# Mutating a nanobody against a Nitrospira tetratricopeptide repeat protein

The target is a tetratricopeptide repeat protein from Nitrospira sp., possibly a single domain of it: MTIKNGDAPDNISCVNRLTIQDCLERLRQLTDTLALCPTDIITRCELAALLERLGQHEEALANWNAALSSQPNNLMAREGSARCRQWMGRSLQFPS

The starting nanobody, numbered sequentially rather than by an antibody scheme, is: QVQLQESGGGLVQPGGSLRLSCAASGSISSFNLMGWYRQPPGKQREWVATIFSSGTIVYADSVKGRFAISRDNAKNTVYLQMNDLKPEDTAVYYCNAISAFGSSWGQGTQVTVSS

Co-folded model of the target and the binder:
Amino acid sequence: MTIKNGDAPDNISCVNRLTIQDCLERLRQLTDTLALCPTDIITRCELAALLERLGQHEEALANWNAALSSQPNNLMAREGSARCRQWMGRSLQFPS
Amino acid sequence: QVQLQESGGGLVQPGGSLRLSCAASGSISSFNLMGWYRQPPGKQREWVATIFSSGTIVYADSVKGRFAISRDNAKNTVYLQMNDLKPEDTAVYYCNAISAFGSSWGQGTQVTVSS
């Protein structure tokens, strides 16, 4: 478990950053776990959250909704689903 | 499960080009991402490039500007165009896919850049 210093800036920023490679490795681990245990809500929510951080809102939504199928009152999954639906429904972007 | 088959590896001179292919079988509508990794002789496997199902592309710094990843959705195939090849690009190149059913790795294709 990584010790967290909150949101304050620090001069050792790379210690608290996840690289794209770290995120990809974690995605692989989570997906392998869910292949064995498809109803693991904790892992499902972590996968959804990670996909959302990577800007993959459609895939994140699918995973938030999968968590809700098993646990309809899970607050994290309800909030995640709502965020992803809102992002995907955003207004037209105007070219500048 | 997704099954992956790489092709296109070989021997090439420095400054040359190669195009690797990775054909996926199975349902790709459930893919989160596909990508390329490489394992140089005596070193750990390292990430090269990834293309998400959304079309978002990310590269390792060491190959940015020289390599291009692309995807042909109709063929369920991911490509890695490798230009301006250098001896340090010598490695076994592996295709990886992450889907709702877990991750899959190809068997690898050897790329050798001789000085």
């Amino acid at each position: 478990m990584t010790i967290k210093n909150g949101d304050a800036p620090d001069n050792i920023s790379c210690v608290n950053r996840l690289t794209i490679q770290d995120c990809l490795e974690r995605l692989r681990q989570l997906t392998d776990t869910l292949a064995l245990c498809p109803t693991d809500i904790i892992t499902r929510c972590e996968l959804a959250a990670l996909l959302e951080r990577l800007g993959q809102h459609e895939e994140a939504l699918a995973n938030w909704n999968a968590a809700l199928s098993s646990q309809p009152n899970n607050l994290m999954a309800r909030e995640g689903s709502a965020r992803c639906r809102q992002w995907m429904g955003r207004s037209l972007q105007f070219p500048s | 499960q997704v099954q992956l088959q790489e092709s296109g590896g070989g021997l090439v001179q420095p400054g040359g080009s190669l195009r690797l292919s990775c054909a996926a079988s199975g349902s790709i509508s459930s893919f989160n991402l596909m990508g390329w990794y490489r394992q140089p002789p005596g070193k750990q496997r390292e990430w090269v490039a990834t293309i998400f199902s959304s079309g978002t592309i990310v590269y390792a710094d060491s190959v940015k500007g020289r390599f291009a990843i692309s995807r042909d959705n109709a063929k369920n195939t991911v490509y890695l165009q490798m230009n301006d090849l250098k001896p340090e690009d010598t490695a076994v190149y592996y295709c990886n896919a992450i889907s709702a059913f877990g991750s899959s790795w190809g068997q690898g294709t050897q790329v050798t850049v001789s000085s």

Every structure here, and every gain, loss or lack of change, is computed rather than measured.

## S53→N, T56→N, S99→Y and A100→V

What happens when two mutations in CDR2 accompany two in CDR3? Computed binding goes down, and the starting design remains the incumbent, the best so far.

The binder's N53 still hydrogen-bonds to target E59, now through its backbone. N56 bonds to target Q56 and V100's backbone to target R44, while Y99 only grazes target T31. But the nanobody shifts, losing the packing of F52 on target L54 and S103 on target R28, which may outweigh the new bonds.

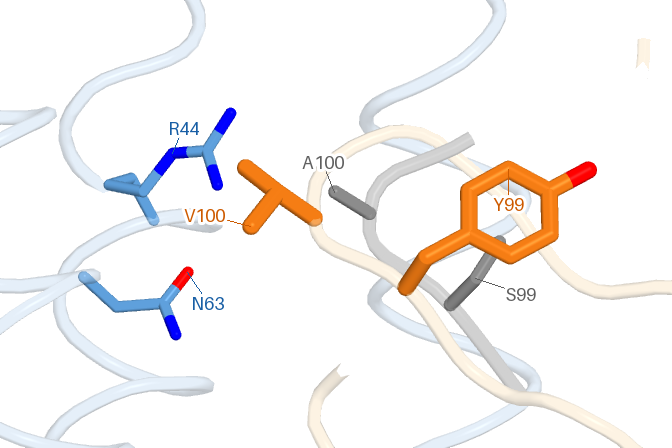
A100→V and S99→Y with target R44 and N63; in close-ups, old side chains are gray, new ones orange and target residues blue. Each close-up shows one of several predicted models, with close polar atoms joined by dashes; some don't hold up in repeat predictions, and the text doesn't count them.

## S53→G and S54→N

How does a glycine-asparagine pair fare in CDR2? It is predicted to be beneficial, and this candidate becomes the incumbent.

S53's hydrogen bond to target E59 gives way to one from the G53 backbone to target Q56. Where S54 simply bonded to Q56, N54 packs against it, bonds to it through side chain and backbone, and also bonds to the backbone of target G55. F52 gains packing on target L24. Glycine's flexibility may help the asparagine amide fit this target loop, though neither mutation is tested alone.

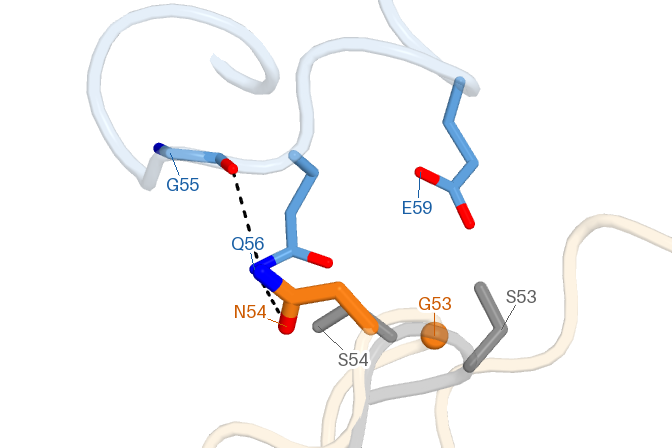
S54→N and S53→G with target G55, Q56 and E59.

## F52→Y and S99→T

What about adding a hydroxyl in CDR2 and a methyl in CDR3? The pair is predicted to be deleterious and is dropped.

F52 packs against target L24, L54 and Q56. Tyrosine keeps the latter two but loses L24, and the pose moves. Since T99 brushes target T31 just as serine does, the likelier cause is a polar hydroxyl poorly suited to the target's leucines.

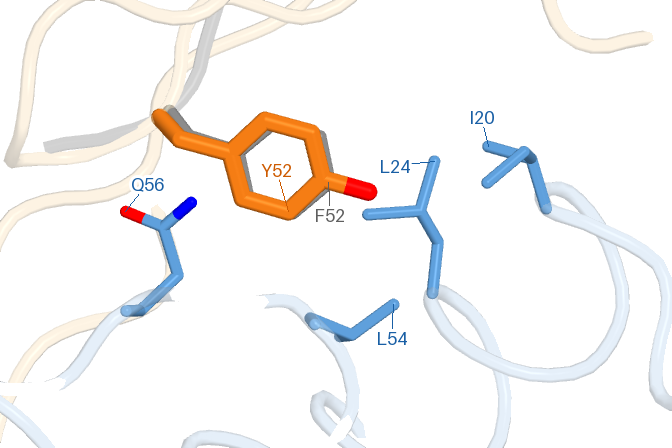
F52→Y with target I20, L24, L54 and Q56.

## T50→A and F52→M

Suppose CDR2 takes a smaller residue at 50 and a flexible one at 52: what follows? Computed binding falls, so the incumbent stays.

T50 rests on target L24, which alanine scarcely reaches. M52 keeps target Q56 but gives up L24 and L54. Both mutations uncover the same leucine patch, a plausible reason for the decline.

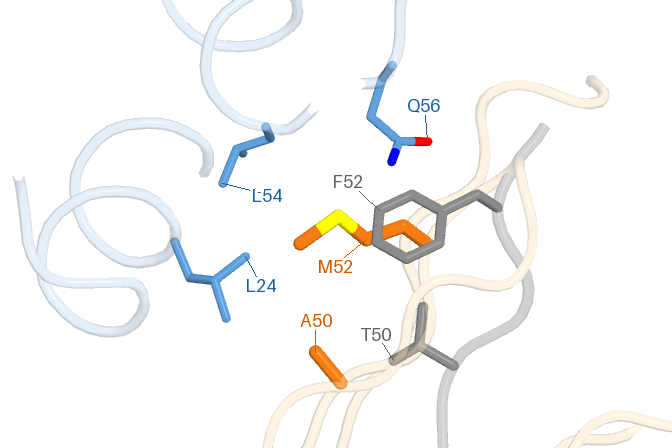
F52→M and T50→A with target L24, L54 and Q56.

## F31→L, F52→Y, G53→Q and F101→L

What comes of changing three phenylalanines and a glycine across the three CDRs? The prediction is strongly deleterious, and the candidate is discarded.

The nanobody has no reliable placement, so we can only read the old contacts. F31 packs on target L51 and E59, F52 covers the leucine patch, G53 bonds to target Q56, and F101 skims target A35. No single mutation can be blamed.

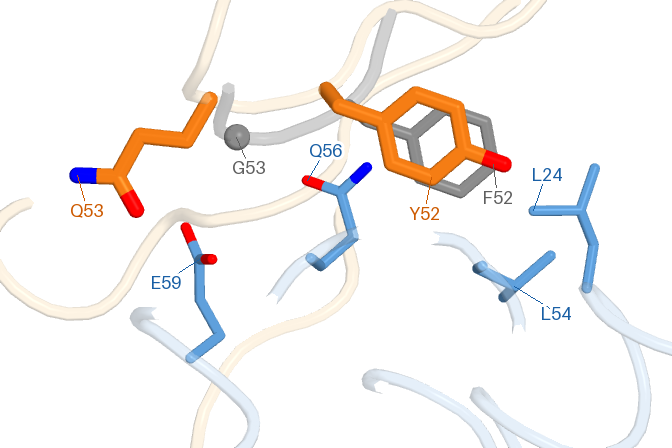
F52→Y and G53→Q, overlaid on the incumbent's pose, with target L24, L54, Q56 and E59.

## G53→L and V58→I

How does CDR2 respond to two larger hydrophobic residues? Computed binding goes down, and neither is kept.

I58 packs on target I20, as valine does. L53 leans on target E59 in place of glycine's bond to target Q56. Meanwhile N54 loses its bond to target G55 and its backbone bond to Q56, and F52 leaves target L24. The leucine seems to disturb its neighbors' fit.

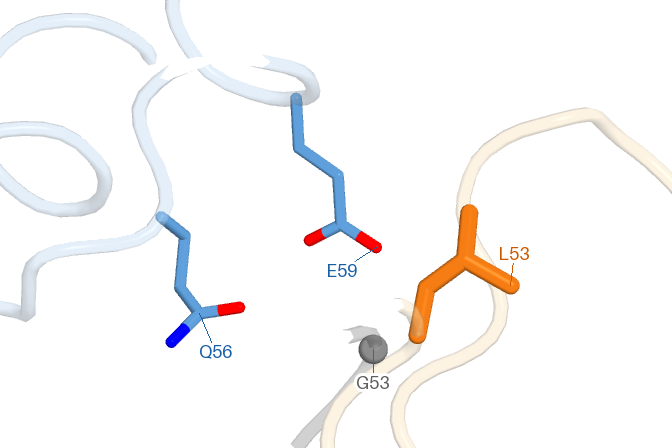
G53→L with target Q56 and E59.

## F31→I, L33→F, V58→L and S103→L

What if three hydrophobic swaps in CDR1 and CDR2 come with a leucine in CDR3? Computed binding drops sharply, leaving the incumbent in place.

No dependable pose emerges. In the incumbent, F31, L33 and V58 pack on target L51, L24 and I20 respectively, while S103 packs on target R28 and hydrogen-bonds to target D32. Leucine's side chain cannot make that bond, but any of the four mutations could contribute.

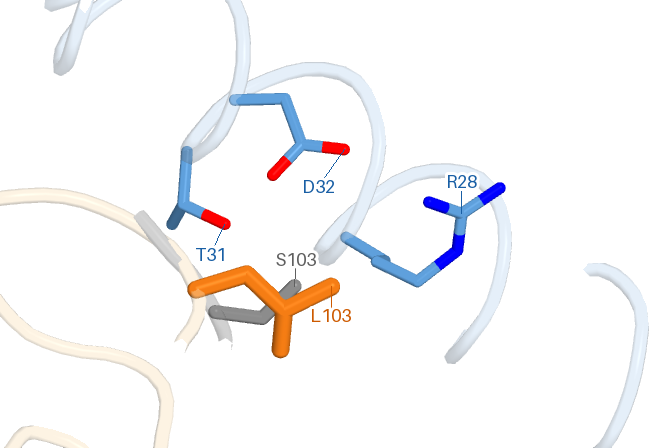
S103→L with target R28, T31 and D32.

## N32→L, A100→P, F101→L and S103→A

Where do a CDR1 leucine and three CDR3 mutations lead? Computed binding goes up, and all four enter the new incumbent.

N32 has no lasting contact, whereas L32 packs on target L51, a natural hydrophobic partner. P100, like alanine, makes no stable contact, though it may stiffen the loop, and L101 still just skims target A35. A103 keeps the packing on target R28 and the backbone bond to target D32, but loses serine's side-chain bond. L33 leaves target L24, and Y37 and W105 leave R28, so the contacts explain the gain only partly.

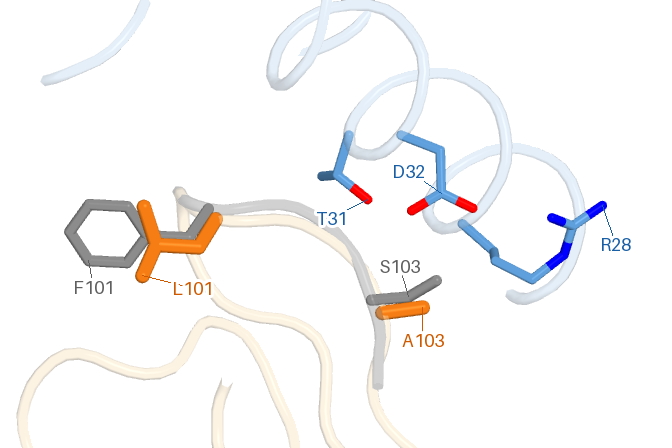
S103→A and F101→L with target R28, T31 and D32.

## T56→S and I98→Q

What do a serine in CDR2 and a glutamine in CDR3 bring? They are predicted to be highly deleterious and are set aside.

S56 bonds to target Q56, which threonine hardly touches, and Q98 bonds to target T31. However, isoleucine's packing across target L27, R28 and T31 disappears, as does A103's backbone bond to target D32. The new hydrogen bonds apparently cannot replace a hydrophobic side chain seated against the helix.

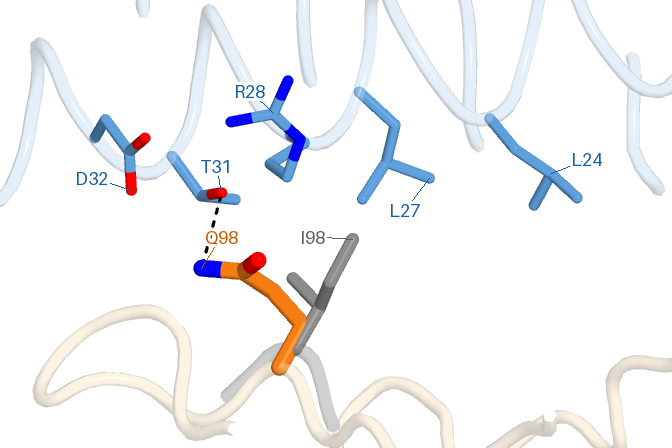
I98→Q with target L24, L27, R28, T31 and D32.

## I98→Q and A103→Q

And with glutamine at both of these CDR3 positions? Computed binding falls steeply, and the incumbent holds.

Q98 packs only on target R28. Q103 also packs there but lacks alanine's backbone bond to target D32, and N54 stops packing on target Q56. Two large losses now share I98→Q, which points to the isoleucine as an anchor.

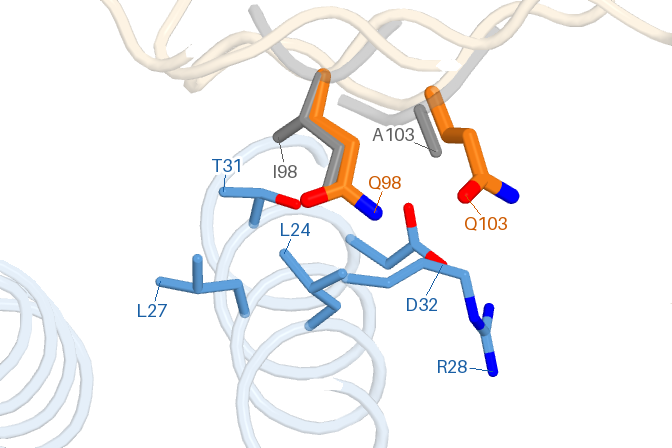
I98→Q and A103→Q with target L24, L27, R28, T31 and D32.

## L32→S and A103→H

What is the effect of serine in CDR1 with histidine in CDR3? It is predicted to be deleterious, so neither goes forward.

H103 adds packing and a side-chain bond to target D32, and Y37 and W105 regain target R28. Yet S32 loses leucine's contact with target L51, and V58 comes off target I20. Those hydrophobic contacts may be worth more than the gains around histidine.

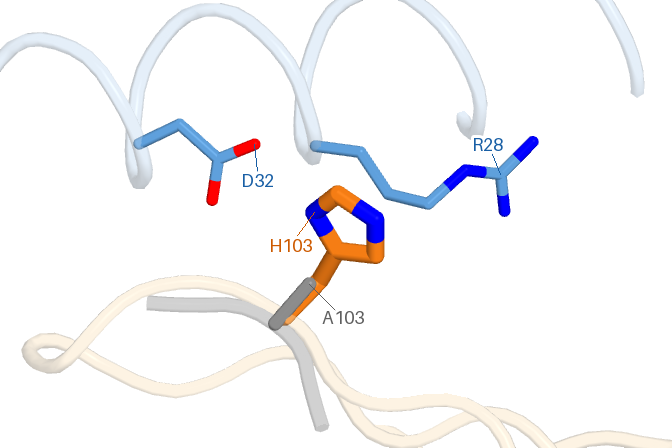
A103→H with target R28 and D32.

## S99→M and A103→Q

How do methionine and glutamine fare together in CDR3? This pair is predicted to be beneficial and gives us a new incumbent.

M99, like serine, only brushes target T31. Q103 packs on target R28 and D32 and trades alanine's backbone bond for a side-chain bond to D32, a good match of amide and carboxylate. Y37 and N96 gain bonds to R28, and L33 returns to target L24 as F52 leaves it. Glutamine evidently can fit at 103 when I98 is present, though methionine may share the credit.

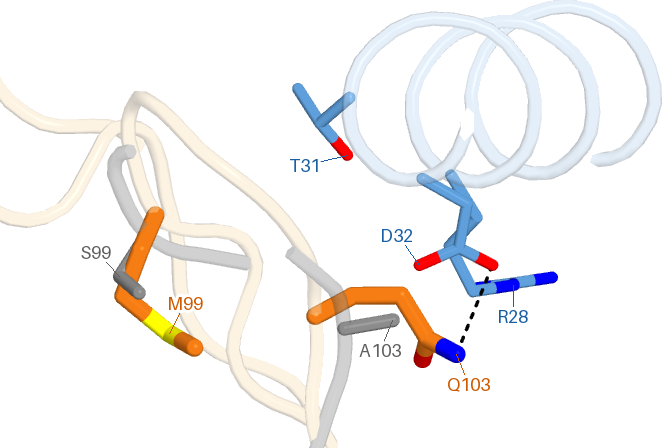
A103→Q and S99→M with target R28, T31 and D32.

## F52→V, N96→L, P100→A and G102→S

What results from a valine in CDR2 and three CDR3 replacements? Computed binding goes far down, and the candidate is dropped.

It finds no convincing pose. In the incumbent, F52 packs on target Q56, N96 bonds to target R28, P100 lightly touches target T31, L34 and L47, and G102's backbone bonds to T31. Several supports change at once, so the cause remains open.

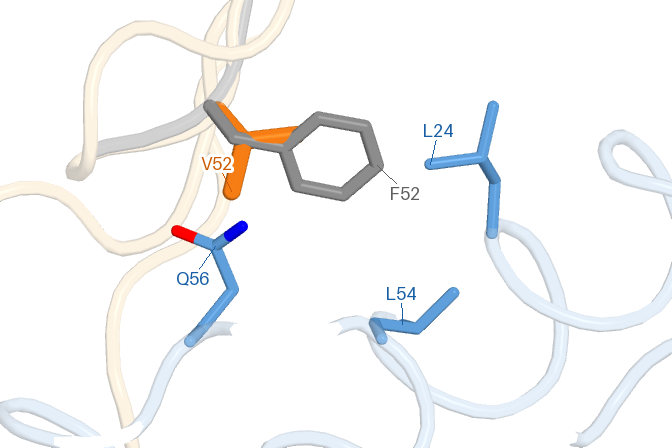
F52→V, overlaid on the incumbent's pose, with target L24, L54 and Q56.

## N96→Q, P100→R, G102→R and Q103→L

How does CDR3 take two arginines, a longer amide and a leucine? The set is predicted to be severely deleterious, and the incumbent stays.

Q96 loses the bond to target R28, R100 finds no lasting partner, and R102 grazes target T31 without glycine's backbone bonds. L103 keeps R28 but loses target D32. The pose shifts, and L33, Y37 and I98 lose contacts too. The loop probably can no longer lie close along the helix.

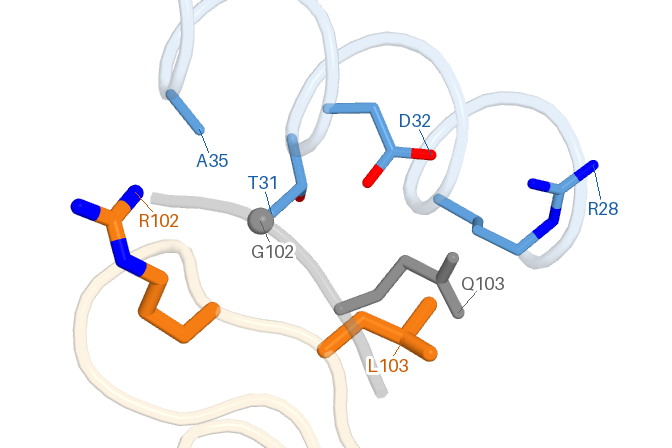
Q103→L and G102→R with target R28, T31, D32 and A35.

## T50→F and N96→S

What follows from a larger residue in CDR2 and a smaller one in CDR3? Computed binding declines sharply, and both are rejected.

F50 packs on target L24, as threonine already does, while S96 loses the bond to target R28. Further along, L101's packing on target A35, one G102 bond to target T31 and Q103's packing on target D32 disappear. Either the ring's bulk or the missing bond could loosen CDR3.

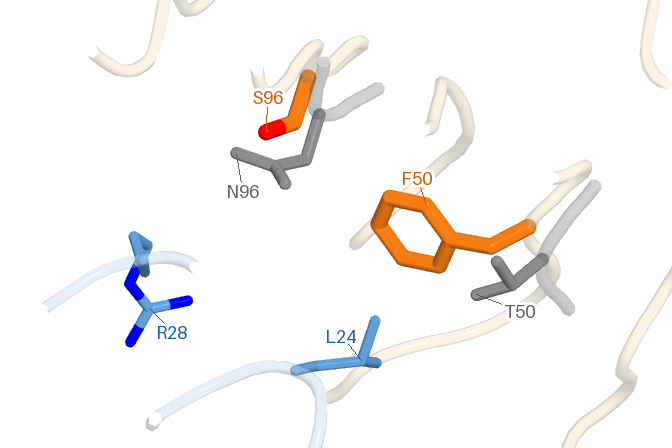
T50→F and N96→S with target L24 and R28.

## G53→R and Q103→S

What about arginine in CDR2 with serine back in CDR3? The combination is predicted to be neutral, so the incumbent is retained.

G53 by now barely reaches target Q56 and E59, while R53 forms a salt bridge with E59. S103 loses glutamine's packing on target D32 but bonds to it through side chain and backbone. F52 replaces L33 on target L24. These exchanges may cancel, or the salt bridge may add little.

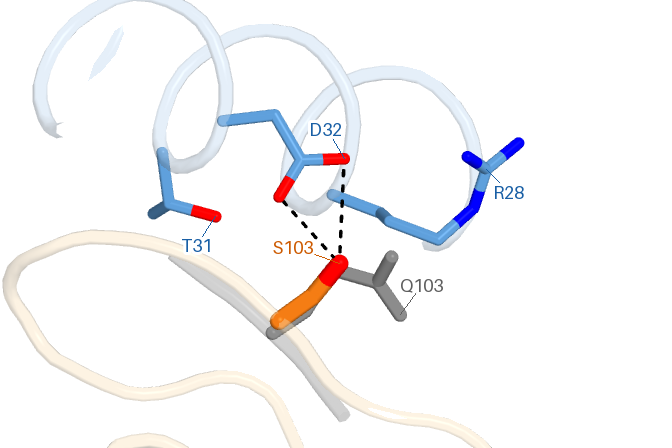
Q103→S with target R28, T31 and D32.

## V58→G and G102→L

What happens if CDR2 gains a glycine and CDR3 gives one up? The predicted effect is strongly deleterious, and nothing is carried forward.

No trustworthy pose is found. V58 only just touches target I20 in the incumbent, whereas G102 bonds to target T31 through its backbone. A leucine may crowd that close approach, although glycine at 58 could also destabilize the binder's strand.

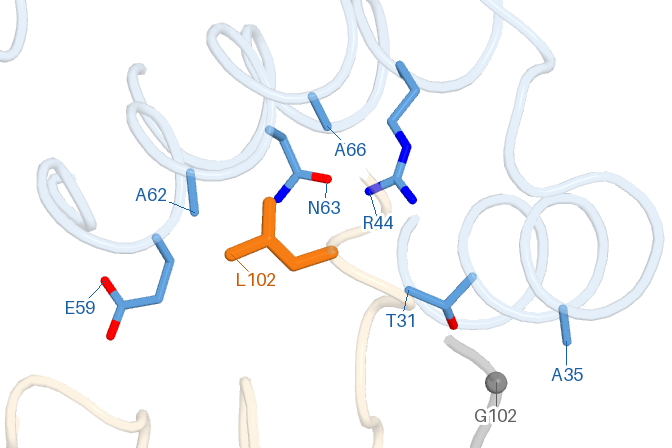
G102→L, overlaid on the incumbent's pose, with target T31, A35, R44, E59, A62, N63 and A66.

## G53→S, N54→S, L101→N and Q103→S

How do three original serines fare alongside an asparagine in CDR3? Computed binding drops a long way, and the incumbent stands.

S53 bonds to target E59 and S103 to target D32, but S54 keeps only a side-chain bond to target Q56. Polar N101 loses leucine's packing on target L34 and A35, and L33 leaves target L24. Since serine at 103 also appears in a neutral candidate, the CDR2 mutations and N101 are the likelier causes.

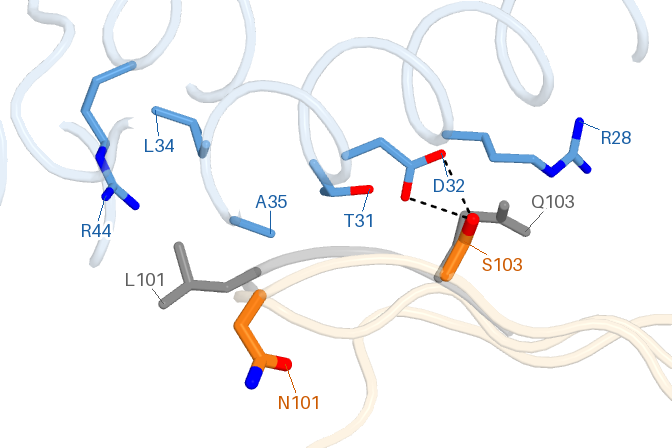
Q103→S and L101→N with target R28, T31, D32, L34, A35 and R44.

## What does this target want from a binder?

The best design carries N32→L, S53→G, S54→N, S99→M, A100→P, F101→L and S103→Q. Its predicted binding is far better than at the start, with a confidently modelled interface. Its sequence is: QVQLQESGGGLVQPGGSLRLSCAASGSISSFLLMGWYRQPPGKQREWVATIFGNGTIVYADSVKGRFAISRDNAKNTVYLQMNDLKPEDTAVYYCNAIMPLGQSWGQGTQVTVSS

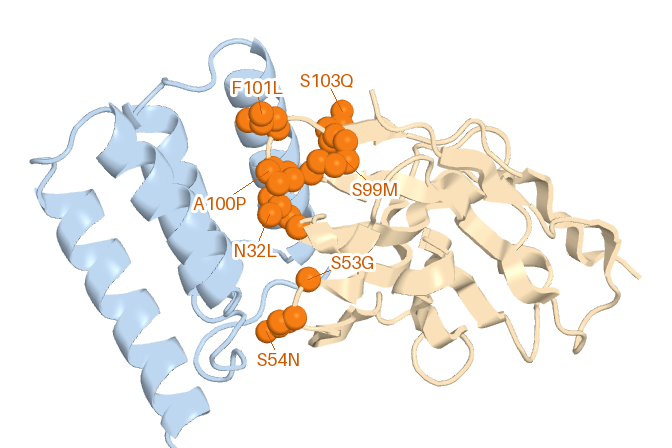
The final complex, with the target pale blue, the binder pale orange and side chains that differ from the start as orange spheres.

The predictions favor hydrophobic cover for the target's helices: binder I98 across L27, R28 and T31, binder L101 on L34 and A35, and binder L32 on L51. The binder's L33, W47 and T50 surround target L24.

They also favor well-placed polar partners. Target R28 takes hydrogen bonds from binder Y37 and N96 while W105 packs against it. Target D32 suits a hydrogen-bonding side chain such as glutamine or serine at binder position 103, although alanine is tolerated. The target's G55 and Q56 suit binder N54, with F52 packing on Q56. Glycine at binder position 102 lets the backbone meet target T31.

The predictions disfavor polar replacements at binder positions 32, 98 and 101, and every candidate that replaces T50, F52, N96 or G102. Because mutations always come in groups, these preferences are inferences. Avoid giving up hydrophobic packing or backbone bonds merely to add a polar contact.